Nanobody variants against a nuclear transport factor 2 family protein

The target is a nuclear transport factor 2 family protein: MTDEEIRARNLATLHRALAAVGDVQAQMAHYTDDAVFEFPYAAPPGRVEGKQVITEYLTGALAIFEMKLTVTEVHATTDPDKFVAEFTSEGRVTTTGKPYSNTYISVVRFRDGLICSQKEFYNPNAAVEALTPDE

The starting binder is a nanobody: EVQLVESGGGLVQPGRSLTLSCAASGFTFSKYAMGWYRQAPGKQRELVAAIQTGITYYADSVKGRFTISRDNAKNSIYLQMNSLRPEDTALYYCARLLSLFFGDEYAVWGQGTQVTVSS

Folding the sequences together gives this model.
Amino acid sequence: MTDEEIRARNLATLHRALAAVGDVQAQMAHYTDDAVFEFPYAAPPGRVEGKQVITEYLTGALAIFEMKLTVTEVHATTDPDKFVAEFTSEGRVTTTGKPYSNTYISVVRFRDGLICSQKEFYNPNAAVEALTPDE
Amino acid sequence: EVQLVESGGGLVQPGRSLTLSCAASGFTFSKYAMGWYRQAPGKQRELVAAIQTGITYYADSVKGRFTISRDNAKNSIYLQMNSLRPEDTALYYCARLLSLFFGDEYAVWGQGTQVTVSS
């Protein structure tokens, strides 16, 4: 495959994965079995390895962060297996009932047309505010 | 007032087990993540294990040996420490964490319980 064909395949996969957020099984269908998710602004900084472990992690997280994602921009790189996605979220935190929105950059890497690595950056201040009970 | 009270520390021989307990009060326990940290002399405090809504995290150095658990009815968390090693010697702190997804900047700390593993 040419680099352009690889980029087109990977871009389509990326959009399908991001559109599926909220349905963890549907989302994870686009990932390799050995995929790694990283959350550098989590505490401890999050590193979750393996599709099954990621599925459990995201299931827990989405029980707390009830949200819809909107992709705002996707950047191709000189590596046809690497993309950077910008997106936003809108919703609520279920434990506090507070509104929640955020902005994100994810660095996403592919292997054989599936996502094998995702490093996701978000605004931790917005999450702290939404997670903090009002009393 | 938020209070976290640890217990169960002590002096034990290598290879033995201890269970640490932390009783929490003064907040809605089920809405927060909880964790165990430890600090050895001359070292920075490090996360050992954490739990939120059934999701657990373990430091690599304790995986397979330590188990965190939580009882919301008793407002308590526990750390079962098996196969203890001299390197596990530290002051162990219970912490209330805002979430598993955040740093300890917003943590509330207990006073700690000493675990000493020595022959």

The site spans target helices carrying Tyr57 to Ile64 and Val128 to Leu131, and loops around Ala43, Phe65 and Pro133. The nanobody meets it mainly through CDR3, helped by CDR1 and CDR2. Numbering is sequential along each chain, without an antibody scheme, and residues are the nanobody's unless assigned to the target. All structures and changes in binding are computed, not measured.

What happens when Thr53Tyr in CDR2 and Phe101Glu in CDR3 enter the starting design? Predicted affinity falls, and no reliable pose emerges. Thr53 only grazes target Ile64, but Phe101 lies against target Tyr57, Ala61 and Phe65, a nonpolar patch that probably suits a charge poorly.

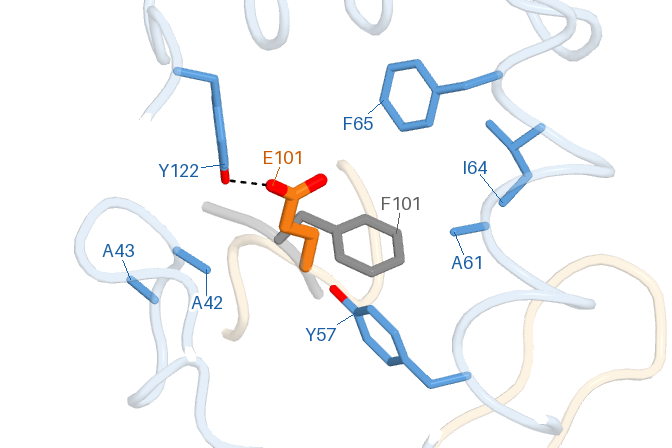
Phe101Glu near target Tyr57, Ala61 and Phe65, with the old side chain gray, the new orange and target residues blue. Here and below, any dashes link polar atoms that lie close in one sampled model; the text follows the consensus of the predictions, so the two can differ.

How about Gln52Glu in CDR2 with Ser99Phe in CDR3? Predicted binding is reduced. Gln52 starts against target Ile64 and Ser99 against target Leu131, but the variant's placement is too uncertain to show which mutation costs it.

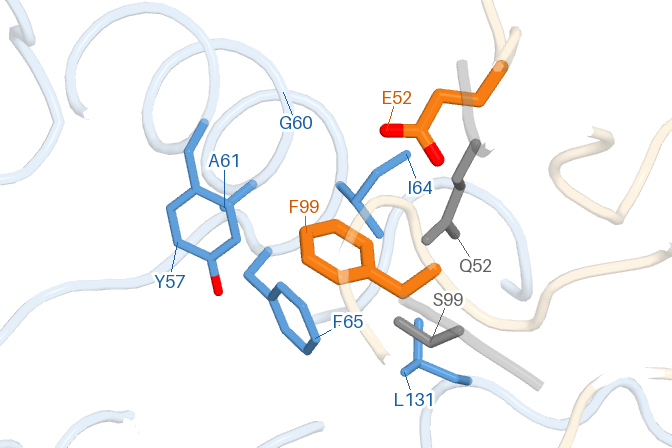
Ser99Phe and Gln52Glu near target Ile64, Phe65 and Leu131.

And Lys31Tyr in CDR1 with Phe101Val? This pair is inferior to the start by the score, with no dependable pose. Lys31 only brushes target Thr95 and Pro133, while valine may be too short to cover the surface under the ring of Phe101.

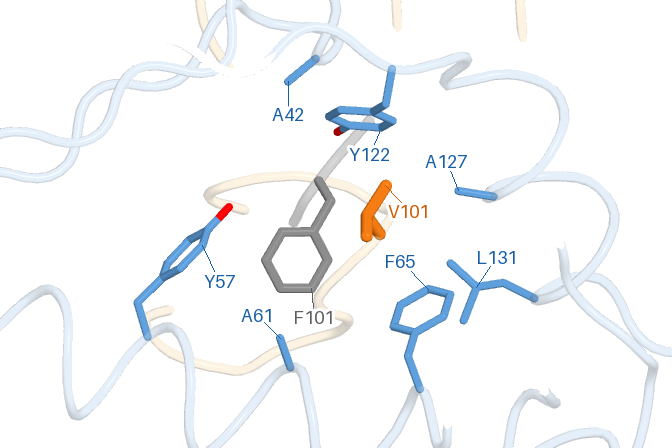
Phe101Val near target Tyr57, Ala61 and Phe65.

What do Tyr32Trp in CDR1 and Phe101Tyr do? They are predicted to stabilize the complex, and become part of the running best. Trp32 keeps the contact with target Pro133 and hydrogen-bonds to target Glu135, as the Thr28 backbone now does. Tyr101 retains target Tyr57 and Ala61 and adds Gly60 and Ile64, giving up target Phe65 and a backbone hydrogen bond to Ala43. Gln52 also reaches target Thr95. Either mutation could carry the gain.

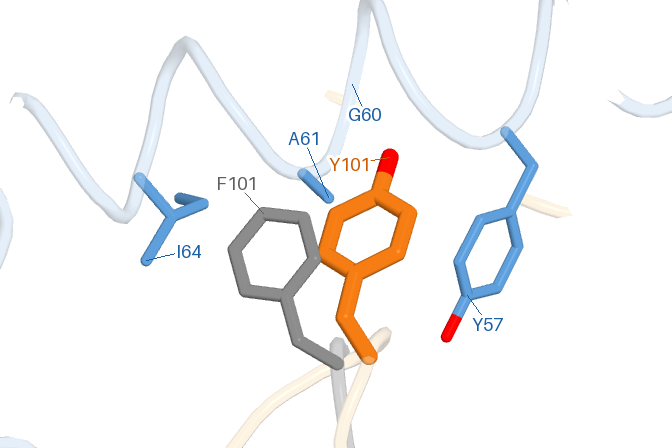
Phe101Tyr near target Tyr57, Gly60, Ala61 and Ile64, with the old binder laid onto the new pose.

From there, what follows from Tyr101Phe and Tyr106Ile, both in CDR3? Predicted affinity falls sharply, and the pose becomes uncertain. Position 101 loses its hydroxyl and position 106 the ring that rests on target Val128. This round cannot separate those losses.

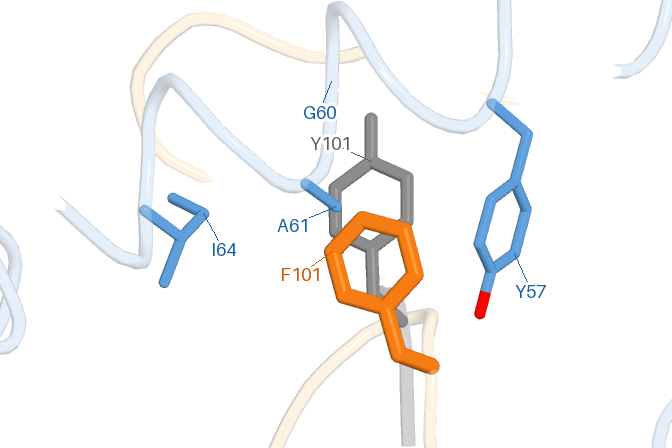
Tyr101Phe near target Tyr57, Gly60, Ala61 and Ile64.

How does Phe27Glu in CDR1 fare with Leu98Tyr in CDR3? The variant is far inferior by the score and cannot be placed reliably. Leu98 fits against target Val128, Leu131 and Thr132, where tyrosine may be too bulky. Phe27 hardly meets target Glu135, but might support its own loop.

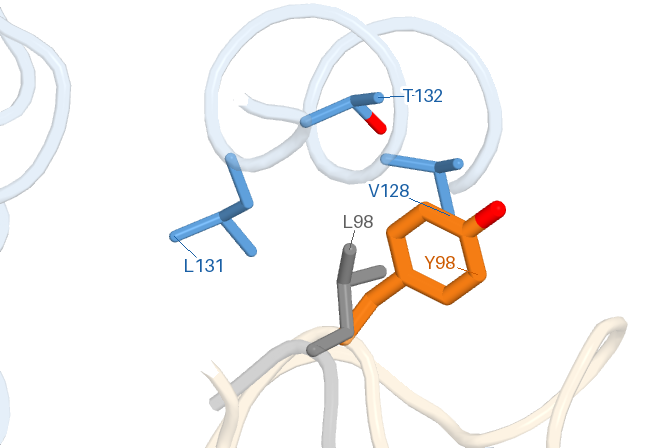
Leu98Tyr near target Val128, Leu131 and Thr132.

What about Lys31Trp with Gly103Ile in CDR3? Predicted binding is greatly reduced, leaving no trustworthy pose. In the running best, Lys31 leans on target Pro133 and Gly103 skims target Ala43 and Pro44. Added bulk could crowd either spot, or CDR3 may need glycine's flexibility.

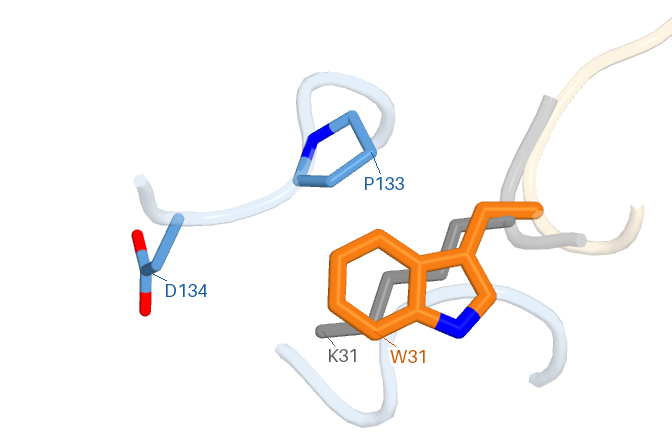
Lys31Trp near target Pro133 and Asp134.

What if Lys31Trp comes with Tyr101Met instead? This is predicted to destabilize the complex severely, again without a clear pose. Methionine removes the ring lying along the target's Tyr57 helix. Trp31 is common to both rounds and so is suspect, though it is not isolated.

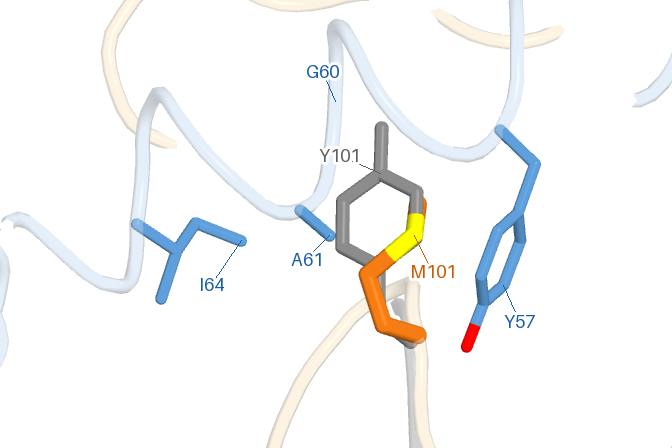
Tyr101Met near target Tyr57, Gly60, Ala61 and Ile64.

Where do Gln52Trp and the CDR3 mutation Phe102Leu lead? Predicted affinity falls steeply. Trp52 keeps target Ile64 and Thr95. Leu102 keeps target Ala127, Val128 and Leu131, trading Pro124 for Tyr122. Leu102 and Asp104 make backbone hydrogen bonds with target Ala43, while Thr28 loses its backbone bond to target Glu135. These contacts do not explain so large a drop.

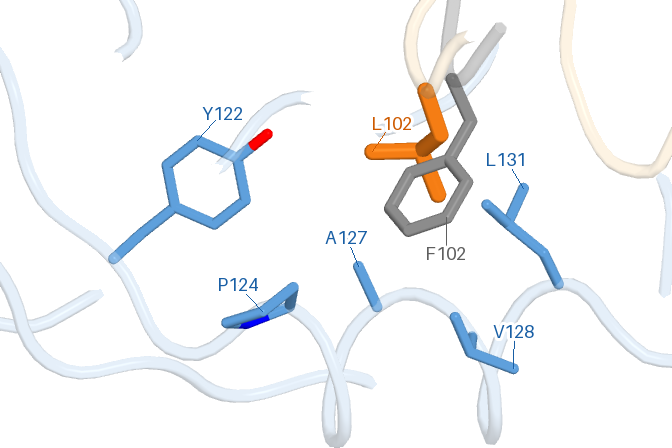
Phe102Leu near target Tyr122, Pro124, Val128 and Leu131.

What comes of Thr28Arg in CDR1 with Leu98Ile? Predicted binding is reduced. Arg28 forfeits threonine's hydrogen bonds to target Glu135, and Ile98 holds target Val128 but loses Leu131 and Thr132. These losses seem to outweigh a new backbone bond between Gly103 and target Ala43.

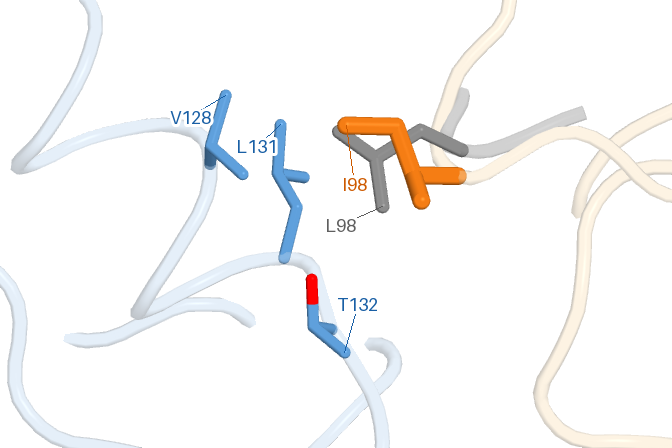
Leu98Ile near target Val128, Leu131 and Thr132.

How do Tyr101His and Tyr106Thr compare with the running best? The pair is inferior by the score. His101 stays on target Tyr57, Gly60 and Ala61 but misses Ile64, and Thr106 lets go of target Val128. Smaller, more polar side chains probably cover these surfaces less well.

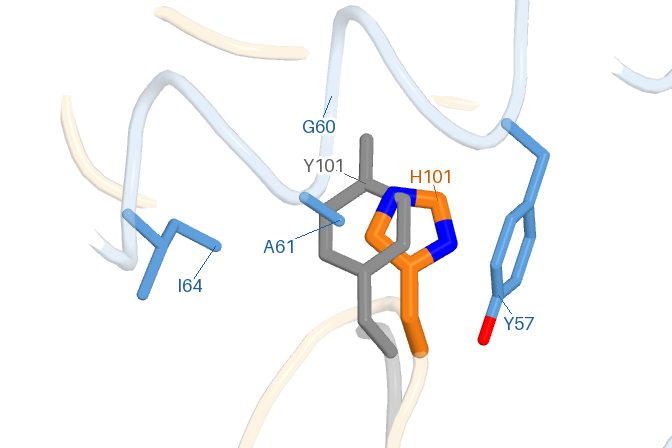
Tyr101His near target Tyr57, Gly60, Ala61 and Ile64.

What should we expect from Trp32Tyr with Ser99Phe? Predicted affinity rises sharply, giving a new running best. Where serine meets only target Leu131, Phe99 also reaches target Ala61, Ile64 and Phe65, bridging both helices. Tyr32 keeps target Pro133 without the bond to Glu135. The pose shifts: Phe102 gains target Phe39, Gly46 and Val48, Leu98 leaves target Val128, Tyr101 leaves target Ile64, and Thr28 loses its backbone bond. Burial of the new ring plausibly drives the gain. Yet Ser99Phe also belongs to the losing second round, so its value apparently depends on its company, perhaps Gln52 or Tyr101.

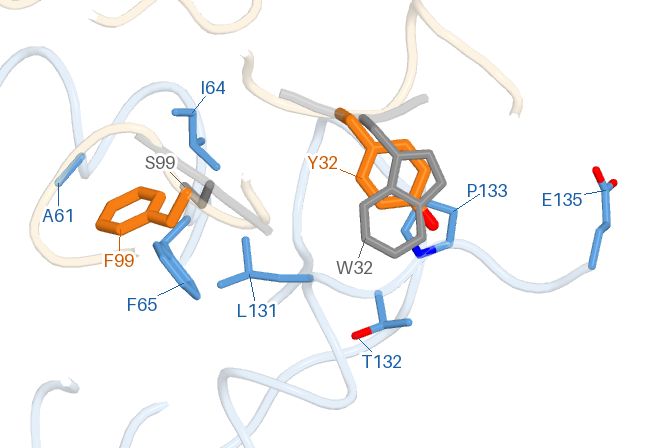
Ser99Phe and Trp32Tyr near target Ile64, Phe65, Leu131 and Pro133.

On this background, what do Lys31Trp and Phe99Leu bring? Predicted binding is much reduced, and the pose is unresolved. Leucine may be too small to bridge the target helices, although tryptophan beside target Pro133 is again a possible cause.

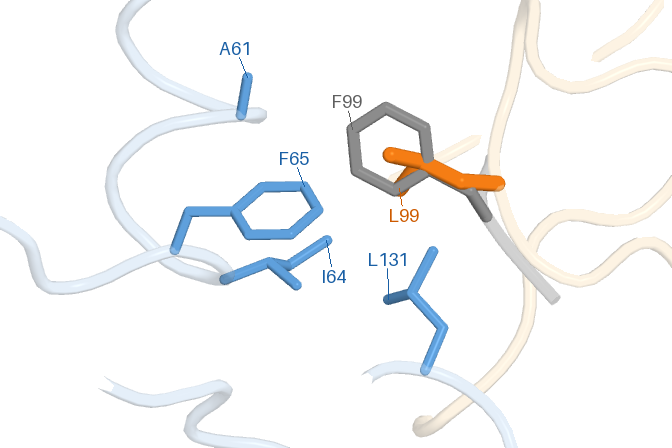
Phe99Leu near target Ala61, Ile64, Phe65 and Leu131.

What does Glu105Leu in CDR3 do alone? It is predicted to stabilize the complex and joins the running best. Glutamate merely rests on target Ala43, whereas leucine also bonds to it backbone to backbone and reaches target Pro44. A nonpolar side chain likely suits this alanine and proline better than a charge does.

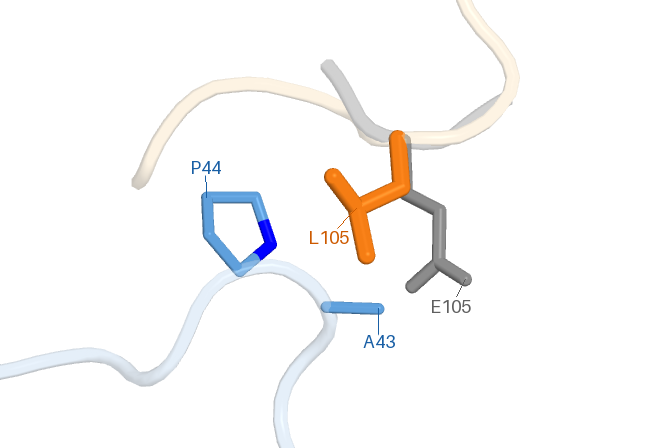
Glu105Leu near target Ala43 and Pro44.

And Tyr32His alone? It is far inferior by the score. Histidine still meets target Pro133. Elsewhere Leu105 loses target Pro44, while Leu98 gains target Val128 and Phe102 target Ala42. A larger ring may stack better on proline, but the contacts hardly account for the size of the loss.

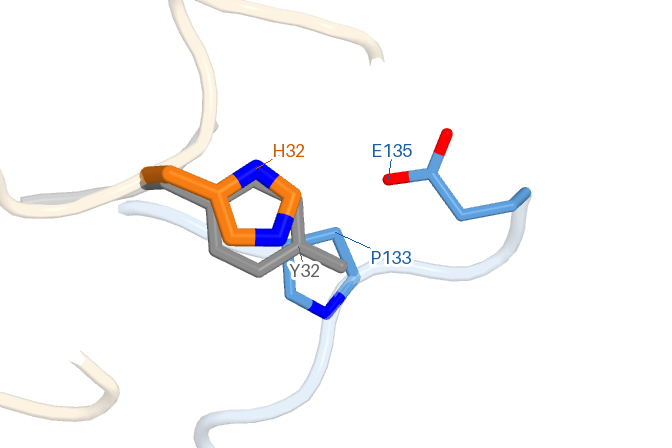
Tyr32His near target Pro133 and Glu135.

What happens with Gln52Asn and Phe99Met? Predicted affinity falls a long way, with no convincing pose. The shorter asparagine may miss target Ile64 and Thr95, and flexible methionine may fill the space between target Phe65 and Leu131 less well than a ring.

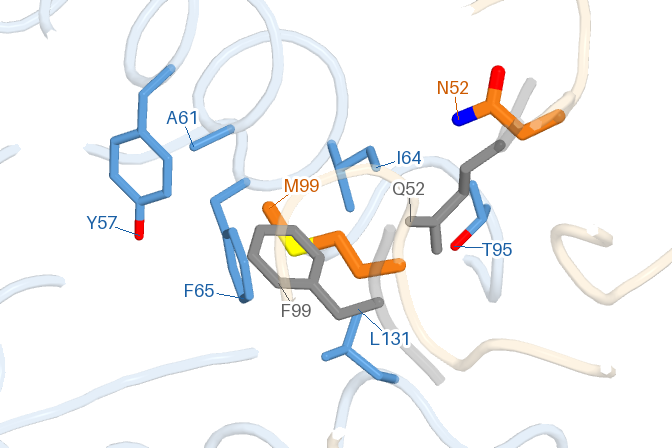
Phe99Met and Gln52Asn near target Ile64, Phe65, Thr95 and Leu131.

The best design overall carries Ser99Phe, Phe101Tyr and Glu105Leu, has a confidently predicted interface, and is far superior to the start by the score: EVQLVESGGGLVQPGRSLTLSCAASGFTFSKYAMGWYRQAPGKQRELVAAIQTGITYYADSVKGRFTISRDNAKNSIYLQMNSLRPEDTALYYCARLLFLYFGDLYAVWGQGTQVTVSS

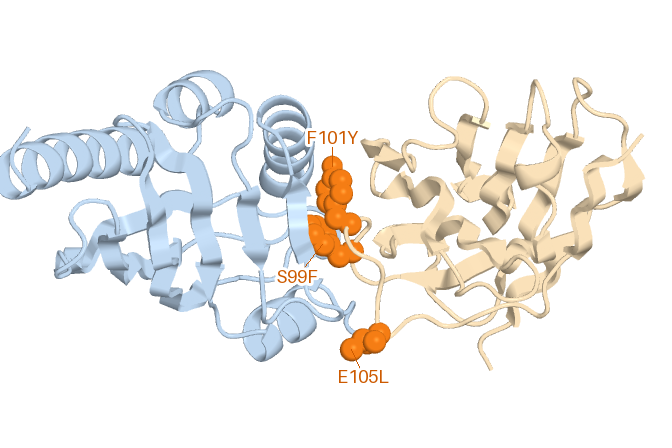
The final complex, with the target pale blue, the binder pale orange and side chains that differ from the start as orange spheres.

So what does this target want? The predictions favor a largely nonpolar CDR3: Phe99 between the target helices, Tyr101 along the Tyr57 helix, Phe102 on the strands, and Leu105 against target Ala43 and Pro44. Leu98 and Tyr106 cover target Val128, Leu131 and Thr132 between them. Around this core, they favor Tyr32 and Lys31 on target Pro133, Gln52 on target Ile64 and Thr95, and Thr28 hydrogen-bonded to target Glu135.

They disfavor histidine at 32 and glutamate at 105, the only preferences tested singly. Paired mutations argue more tentatively against tryptophan at 31, replacing Gln52 or Leu98, adding bulk at 103, and removing the aromatic rings at 99, 101, 102 or 106.